Nanobody designs against Raineyella thioredoxin

Target, thioredoxin from Raineyella (possibly one domain of the protein): MENPTLDAVTDTTFAERVLAAEVPVLVDYWATWCSPCRQLDPILEELAVRYRDRVRFLRLDTDANAVTPDAQRVRGVPTVQIFVAGQEVRRFQGAKTKRELQDAVESVLA

Starting nanobody (VHH): QVQLQESGGGLVQPGGSLRLSCAASGDISGITAMGWYRQAPGHQRELVAVKSKTGQIYYTESVKGRFTISRDNARKMVYLQMNSLKPEDTAVYYCNALLIRIGPGLYTRTDYWGQGTQVTVSS

Computed backbone of the complex, before any changes:
Amino acid sequence: MENPTLDAVTDTTFAERVLAAEVPVLVDYWATWCSPCRQLDPILEELAVRYRDRVRFLRLDTDANAVTPDAQRVRGVPTVQIFVAGQEVRRFQGAKTKRELQDAVESVLA
Amino acid sequence: QVQLQESGGGLVQPGGSLRLSCAASGDISGITAMGWYRQAPGHQRELVAVKSKTGQIYYTESVKGRFTISRDNARKMVYLQMNSLKPEDTAVYYCNALLIRIGPGLYTRTDYWGQGTQVTVSS
Repeated sequence: MENPTLDAVTDTTFAERVLAAEVPVLVDYWATWCSPCRQLDPILEELAVRYRDRVRFLRLDTDANAVTPDAQRVRGVPTVQIFVAGQEVRRFQGAKTKRELQDAVESVLA
Repeated sequence: QVQLQESGGGLVQPGGSLRLSCAASGDISGITAMGWYRQAPGHQRELVAVKSKTGQIYYTESVKGRFTISRDNARKMVYLQMNSLKPEDTAVYYCNALLIRIGPGLYTRTDYWGQGTQVTVSS
């Protein structure tokens, strides 16, 4: 079984896919020049498979989408947000361990 | 415009219970979620609990197992049942309603707030 690539979210799809989503959403803010983002990729891809159908995992390219990072006060990459019911409930800057990310995801599933 | 009115705050001893109520009125058809925030003196306002119109629920870690959020959609009410109250729960509690309007290529996010109700838990 292939590990899925995270689906993209853009400035024009953010409200529908994140803010109005019917499940918790994790958003990964990244850029192609961001070396620490590559450390996060395999972790998030593994978690996306593990929590399929319970948590939506999306990534946003900050070079291609400037409006959402500014509105969400994303100051650097990687940044991870977790939303429930349109509310930001977690935010992480920088590379995090699998345990830290999985604990955060589990905290929104209770 | 959405108007929110909280009630049910007060003074209670540690271990006690309170039930907060929030009535929503006005143009409420677009509300996607309702919830409760609290703010203690010298602290930022923090999310306590939220429930979406589709049934998603979140509680901040410090209140899990003690607080229960519920909605009565027919009466346009949201409630927060607070059990096993601790001095650390002392704060002004605000009802919140989230409205997301999605248009072509655009969206707006509006948060509506009540005036707040004081909850004081003192030994």

The site centred on the target's Val84–Ala85–Gly86–Gln87 turn, flanked by helical Ala15 and Leu19 and the Ala21–Val23 loop. The nanobody's CDR2 lay against that loop and Val84, its CDR3 reached the helix, and framework and CDR3 side chains hydrogen-bonded to Gln87. Numbering is sequential along each chain, not an antibody scheme, and all edits are in the binder. Every structure and effect on binding here was computed from a prediction of the interface, not measured.

The first design, p.Leu106Gly + p.Tyr107Ile + p.Thr108Asp, was a poorer predicted binder than the start, which remained the current lead. Binder Tyr107 had rested on the target's Ala15 and Leu19, whereas isoleucine lay against Phe14 and Thr68. Gly106 only grazed target Asp11, and position 108 had no stable contact either way. Losing aromatic cover on the helix, or loosening the loop with glycine, may have contributed.

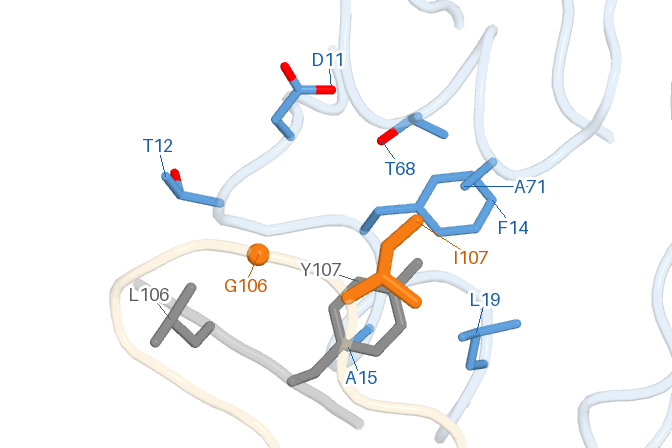
The p.Tyr107Ile and p.Leu106Gly edits near target Phe14, Ala15, Leu19 and Thr68, with old side chains gray, new ones orange and target residues blue. Dashes in these pictures mark polar contacts in a single prediction; some don't hold up in repeat predictions, and the text doesn't count them.

For p.Thr108Asp + p.Asp111Asn, the predicted effect was positive, and this became the current lead. Binder Asp111 had hardly reached target Gln87, but asparagine, whose amide can donate as well as accept, hydrogen-bonded to it. Asp108 made no lasting contact, so Asn111 was the likelier cause, though it was not tested alone. Binder Tyr107 also picked up target Phe14 and Arg109 picked up Leu19, while Val50 left Gln87.

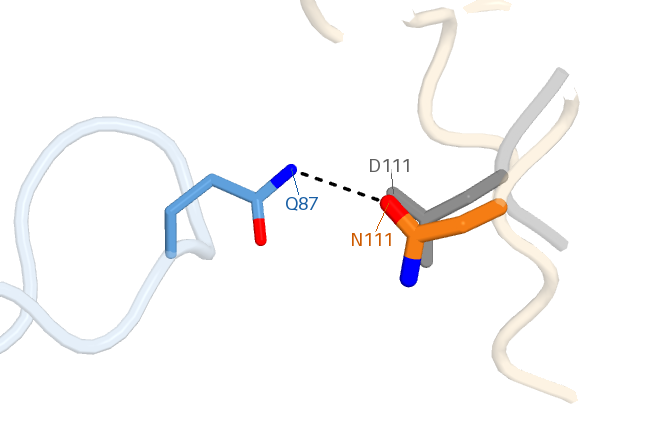
The p.Asp111Asn edit beside target Gln87.

The p.Gln56Arg + p.Leu98Arg design was a far poorer predicted binder and could not be placed reliably on the target. Binder Gln56 had hydrogen-bonded to the backbone of target Ala21 while nestling among Glu22, Val23, Val84 and Ala85, and Leu98 had covered Gly86. Long, charged arginines plausibly fitted badly into these largely nonpolar spots.

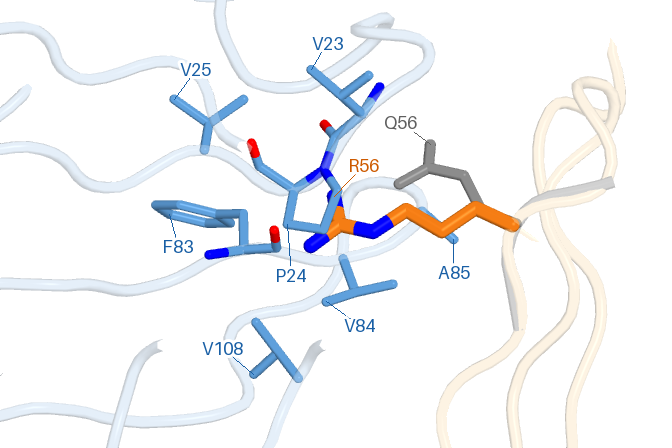
The p.Gln56Arg edit laid onto the earlier pose, near target Val23, Pro24, Val84 and Ala85.

With p.Ser52Met + p.Tyr58Trp + p.Leu98Ser, the predicted effect was strongly negative, and no trustworthy binding arrangement emerged. In the current lead, Ser52 sat against target Ala85, Tyr58 against Val84, Val89 and Val108, and Leu98 against Gly86. The larger CDR2 side chains may have crowded the turn, while serine offered Gly86 less cover.

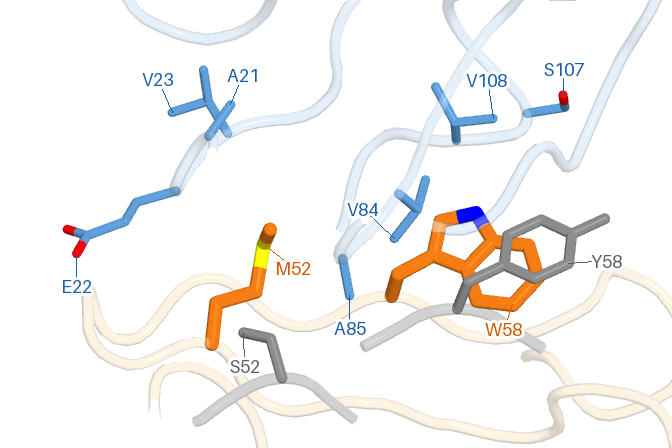
The p.Tyr58Trp and p.Ser52Met edits near target Val23, Val84, Ala85 and Val108.

Combining p.Gln56Met + p.Tyr107Thr gave a much poorer predicted binder. Methionine kept the glutamine's neighbours on the target but could not reproduce its hydrogen bond to the Ala21 backbone. Thr107 retained target Ala15 while giving up Phe14 and Leu19, and binder Thr54 came away from Glu22. Both CDR2 and CDR3 lost contacts, so the cost could not be assigned to either.

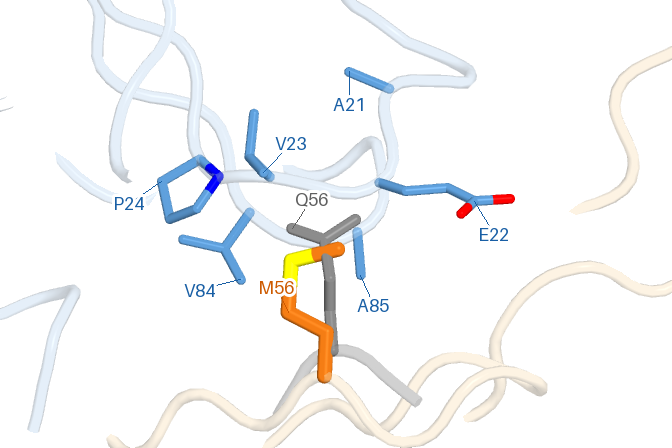
The p.Gln56Met edit among target Ala21, Glu22, Val23, Val84 and Ala85.

The predicted effect of p.Tyr58Asp + p.Arg109Leu + p.Asn111Leu was negative, and the nanobody docked differently. The edits removed the ring over target Val84 and Val89, along with the hydrogen bonds from Arg109 to Gly86 and Gln87 and from Asn111 to Gln87. Leu109 now met target Thr62, Gly76 and Val77, with a main-chain hydrogen bond to Arg75. Leu111 met Ala66, Pro69 and Asp70, and Asp58 brushed Ala64. Probably too little remained to hold the original site.

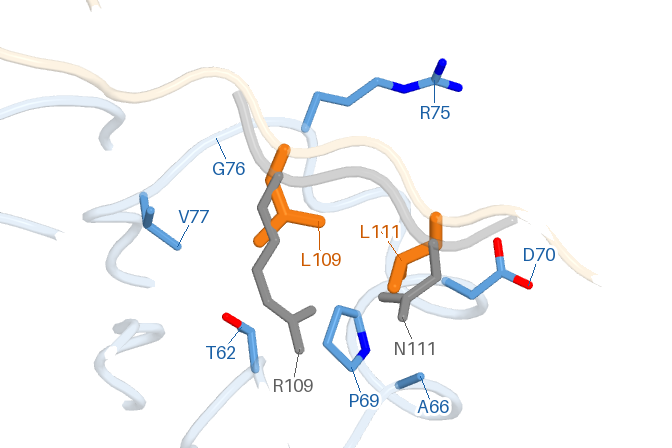
The p.Arg109Leu and p.Asn111Leu edits near target Thr62, Pro69, Asp70 and Arg75, with the old binder laid onto the new pose.

Next came p.Gln56Leu + p.Ile102Pro, a far poorer predicted binder. Leucine touched target Val23, Pro24 and Val84 but lost Glu22, Ala85 and the hydrogen bond to Ala21. Pro102 gave up the isoleucine's contacts with target Ala15 and Glu16. As with methionine, nonpolar packing at 56 seemed a weak substitute for the amide, although the proline could also have mattered.

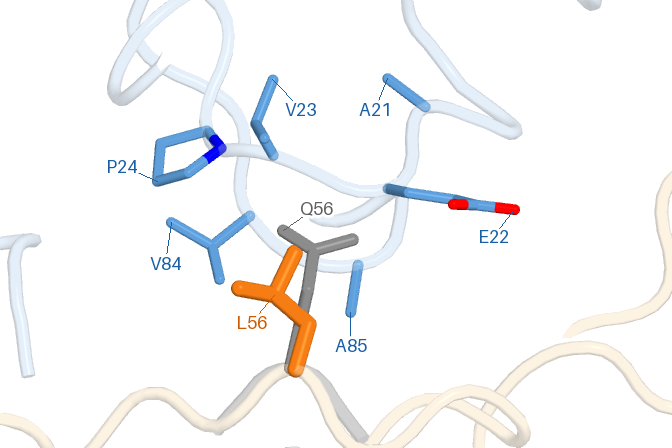
The p.Gln56Leu edit near target Ala21, Val23, Pro24 and Val84.

For p.Ala33Met + p.Thr54Lys + p.Tyr107Leu, the predicted effect was strongly negative, with the binding orientation left uncertain. Binder Ala33 had just reached target Ala85, Thr54 had leaned on Glu22, and Tyr107 had spanned Phe14, Ala15 and Leu19. Lysine might have been expected to suit the glutamate, and methionine may have been too long beside Ala85, but no contacts were available to test either idea.

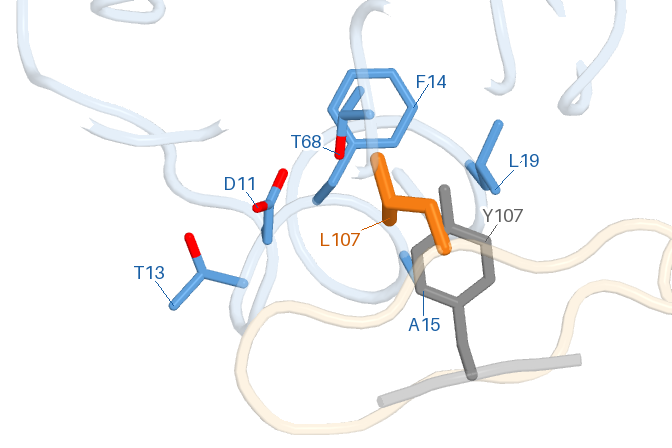
The p.Tyr107Leu edit laid onto the earlier pose, near target Phe14, Ala15 and Leu19.

The p.Gln56Met + p.Tyr58Leu + p.Arg109Thr design was a much poorer predicted binder, with no dependable docking. It removed the amide that bonded to target Ala21, the ring over Val84 and Val89, and the arginine that reached Gly86 and Gln87. Weakening both sides of the turn together probably left little to orient the nanobody.

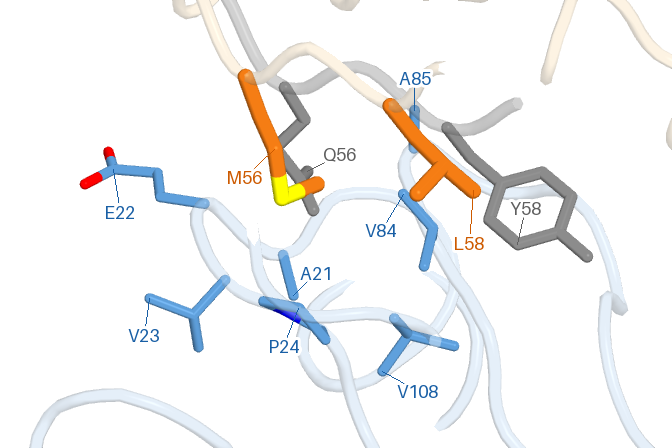
The p.Gln56Met and p.Tyr58Leu edits near target Ala21, Val23, Val84 and Val108.

With p.Arg109Leu + p.Asn111Tyr, the predicted effect was negative. Leu109 kept target Leu19 but lost the hydrogen bonds to Gly86 and Gln87. Tyr111 bonded to the Gly86 backbone instead, and lay against Gln87 without asparagine's hydrogen bond. Binder Ala33, Tyr37 and Val50 gained packing on the turn, while Ile102 lost target Ala15 and Tyr107 lost Phe14 and Leu19. The gains apparently did not cover the losses at Gln87 and the helix.

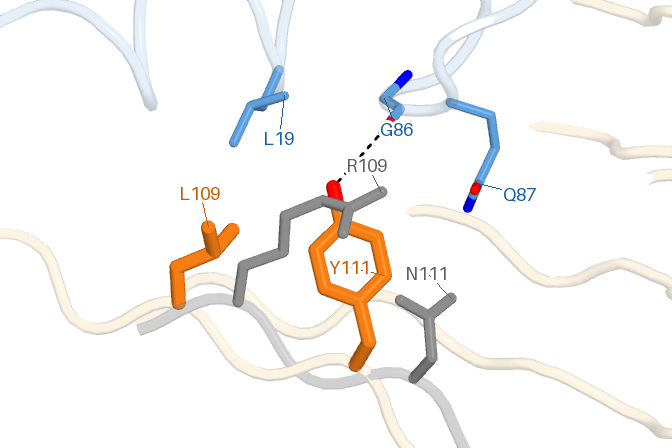
The p.Arg109Leu and p.Asn111Tyr edits beside target Leu19, Gly86 and Gln87.

Introducing p.Ala33Pro + p.Gly105Pro + p.Tyr107His produced a far poorer predicted binder whose placement was unresolved. Binder Ala33 and Gly105 had only skimmed target Ala85 and Thr12, respectively, while Tyr107 had covered part of the helix. The prolines may have distorted their loops, but the contacts did not single out a cause.

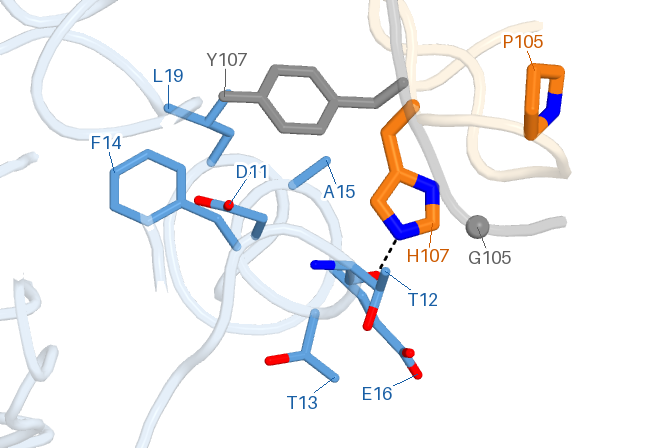
The p.Tyr107His and p.Gly105Pro edits near target Thr12, Phe14, Ala15 and Leu19.

The predicted effect of p.Ala33Ile + p.Tyr58Trp + p.Asn96Leu was strongly negative, again without a credible complex. Leucine could not supply the hydrogen bond that binder Asn96 had made to target Gln87. Isoleucine added bulk beside Ala85, and tryptophan enlarged the ring over Val84 and Val89, so crowding was also plausible.

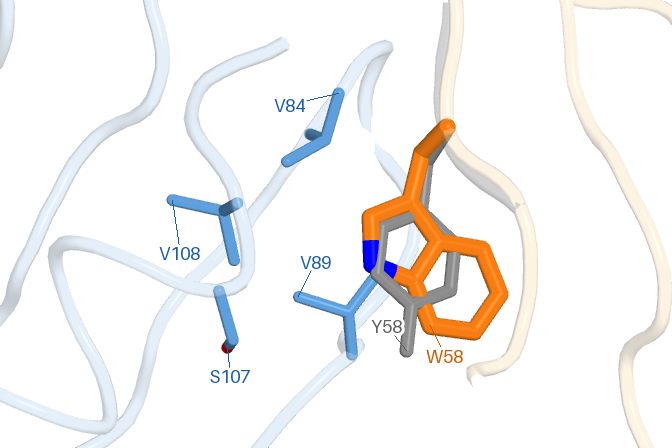
The p.Tyr58Trp edit laid onto the earlier pose, near target Val84, Val89, Ser107 and Val108.

The p.Gln56Met + p.Tyr107Ile + p.Asn111Asp design was a much poorer predicted binder. Met56 added target Pro24 to its neighbours but again lacked the bond to Ala21. Ile107 held Ala15 and traded Phe14 and Leu19 for Thr12, and the restored Asp111 scarcely met Gln87. Extra nonpolar contact seemed not to make up for the missing hydrogen bonds.

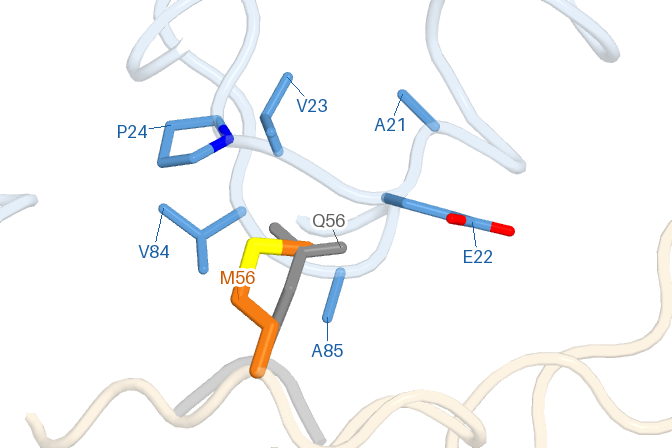
The p.Gln56Met edit among target Ala21, Val23, Pro24, Val84 and Ala85.

For p.Thr54Asn + p.Ile100Val + p.Arg109His, the predicted effect was positive, making this the current lead. Asn54 kept threonine's contact with target Glu22 and added a hydrogen bond to its backbone. Val100, though smaller than isoleucine, reached Ala15 and Ala20 as well as Leu19. His109 kept only Leu19, so the arginine's hydrogen bonds were dispensable in this combination. Binder Ala33, Tyr37 and Val50 gained packing on the turn, while Tyr58 lost target Val108, Lys64 lost its bond to Ser107, and Ile102 lost Ala15. Closer seating on the turn and helix may explain the gain.

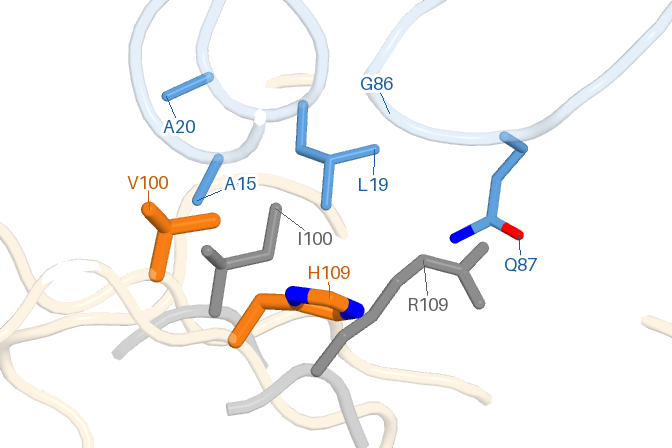
The p.Arg109His and p.Ile100Val edits near target Ala15, Leu19, Ala20 and Gln87.

Adding p.Ala33Ser + p.Gly103Leu + p.Tyr107Pro gave a better predicted binder, which became the current lead. Serine kept alanine's packing on target Ala85 and hydrogen-bonded to its backbone, with little added bulk. Binder Tyr107 had by then touched only Thr12, and neither Pro107 nor Leu103 made a stable contact. Ser33 was the most visible explanation, although the other edits could have helped shape CDR3.

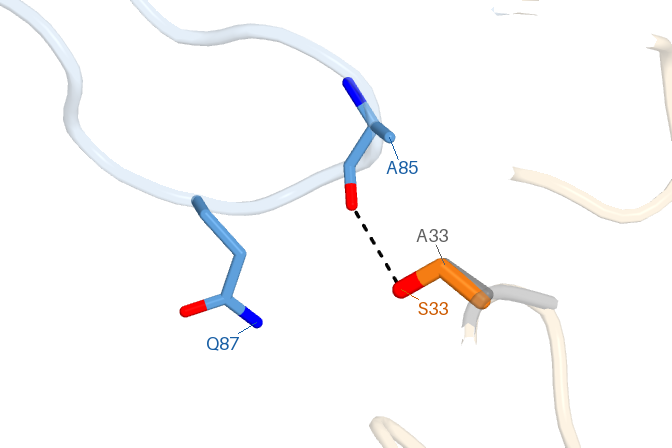
The p.Ala33Ser edit beside target Ala85 and Gln87.

With p.Gln56Pro + p.Tyr58Arg + p.Leu98Phe, the predicted effect was strongly negative, and no reliable arrangement was found. In the current lead, Gln56 bonded to the backbones of target Ala21 and Ala85, Tyr58 covered Val84 and Val89 and bonded to Arg90, and Leu98 bridged Leu19 and Gly86. Proline could make neither glutamine bond, arginine risked repelling Arg90, and phenylalanine may have been too large.

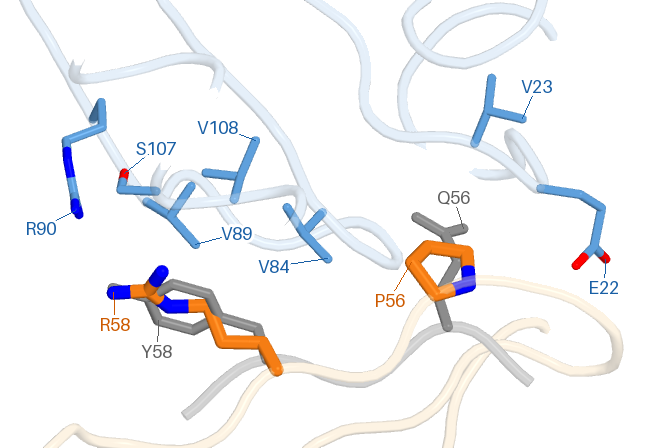
The p.Gln56Pro and p.Tyr58Arg edits near target Glu22, Val84, Val89 and Arg90.

The best design overall carried p.Ala33Ser + p.Thr54Asn + p.Ile100Val + p.Gly103Leu + p.Tyr107Pro + p.Thr108Asp + p.Arg109His + p.Asp111Asn. It was a far better predicted binder than the start, with a confidently modelled interface.

Final sequence: QVQLQESGGGLVQPGGSLRLSCAASGDISGITSMGWYRQAPGHQRELVAVKSKNGQIYYTESVKGRFTISRDNARKMVYLQMNSLKPEDTAVYYCNALLVRILPGLPDHTNYWGQGTQVTVSS

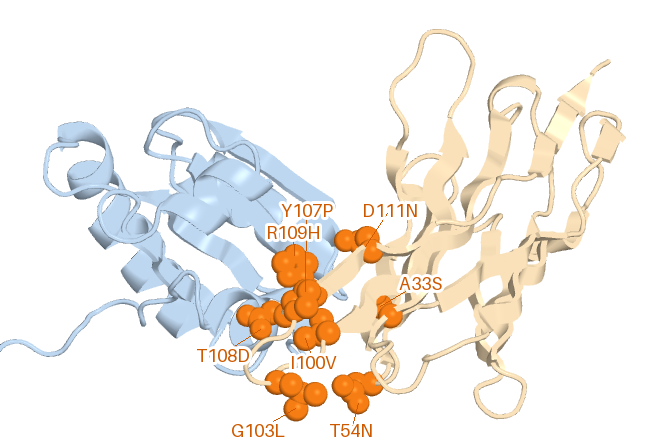
The final complex, with the target pale blue, the binder pale orange and side chains that differ from the start as orange spheres.

The predictions favored a close fit around the target's Val84–Gln87 turn, secured by neutral hydrogen-bonding side chains. In the binder, that meant glutamine at 56 for the Ala21 and Ala85 backbones, and tyrosine at 58 for Val84, Val89 and Arg90. Every design that changed either was a poorer predicted binder, although always alongside other edits. Target Gln87 was met by binder Tyr37, Asn96 and Asn111, Glu22 by Asn54, and Ala85 by compact Ser33, Val50 and Ser52. The helix around target Leu19 suited moderately sized side chains, namely Leu98, Val100 and His109, while positions 103, 107 and 108 ended with no stable contact. The predictions argued against bulk beside Ala85, charged replacements at 56, 58 or 98, and trading the amides at 56, 96 or 111 for nonpolar packing.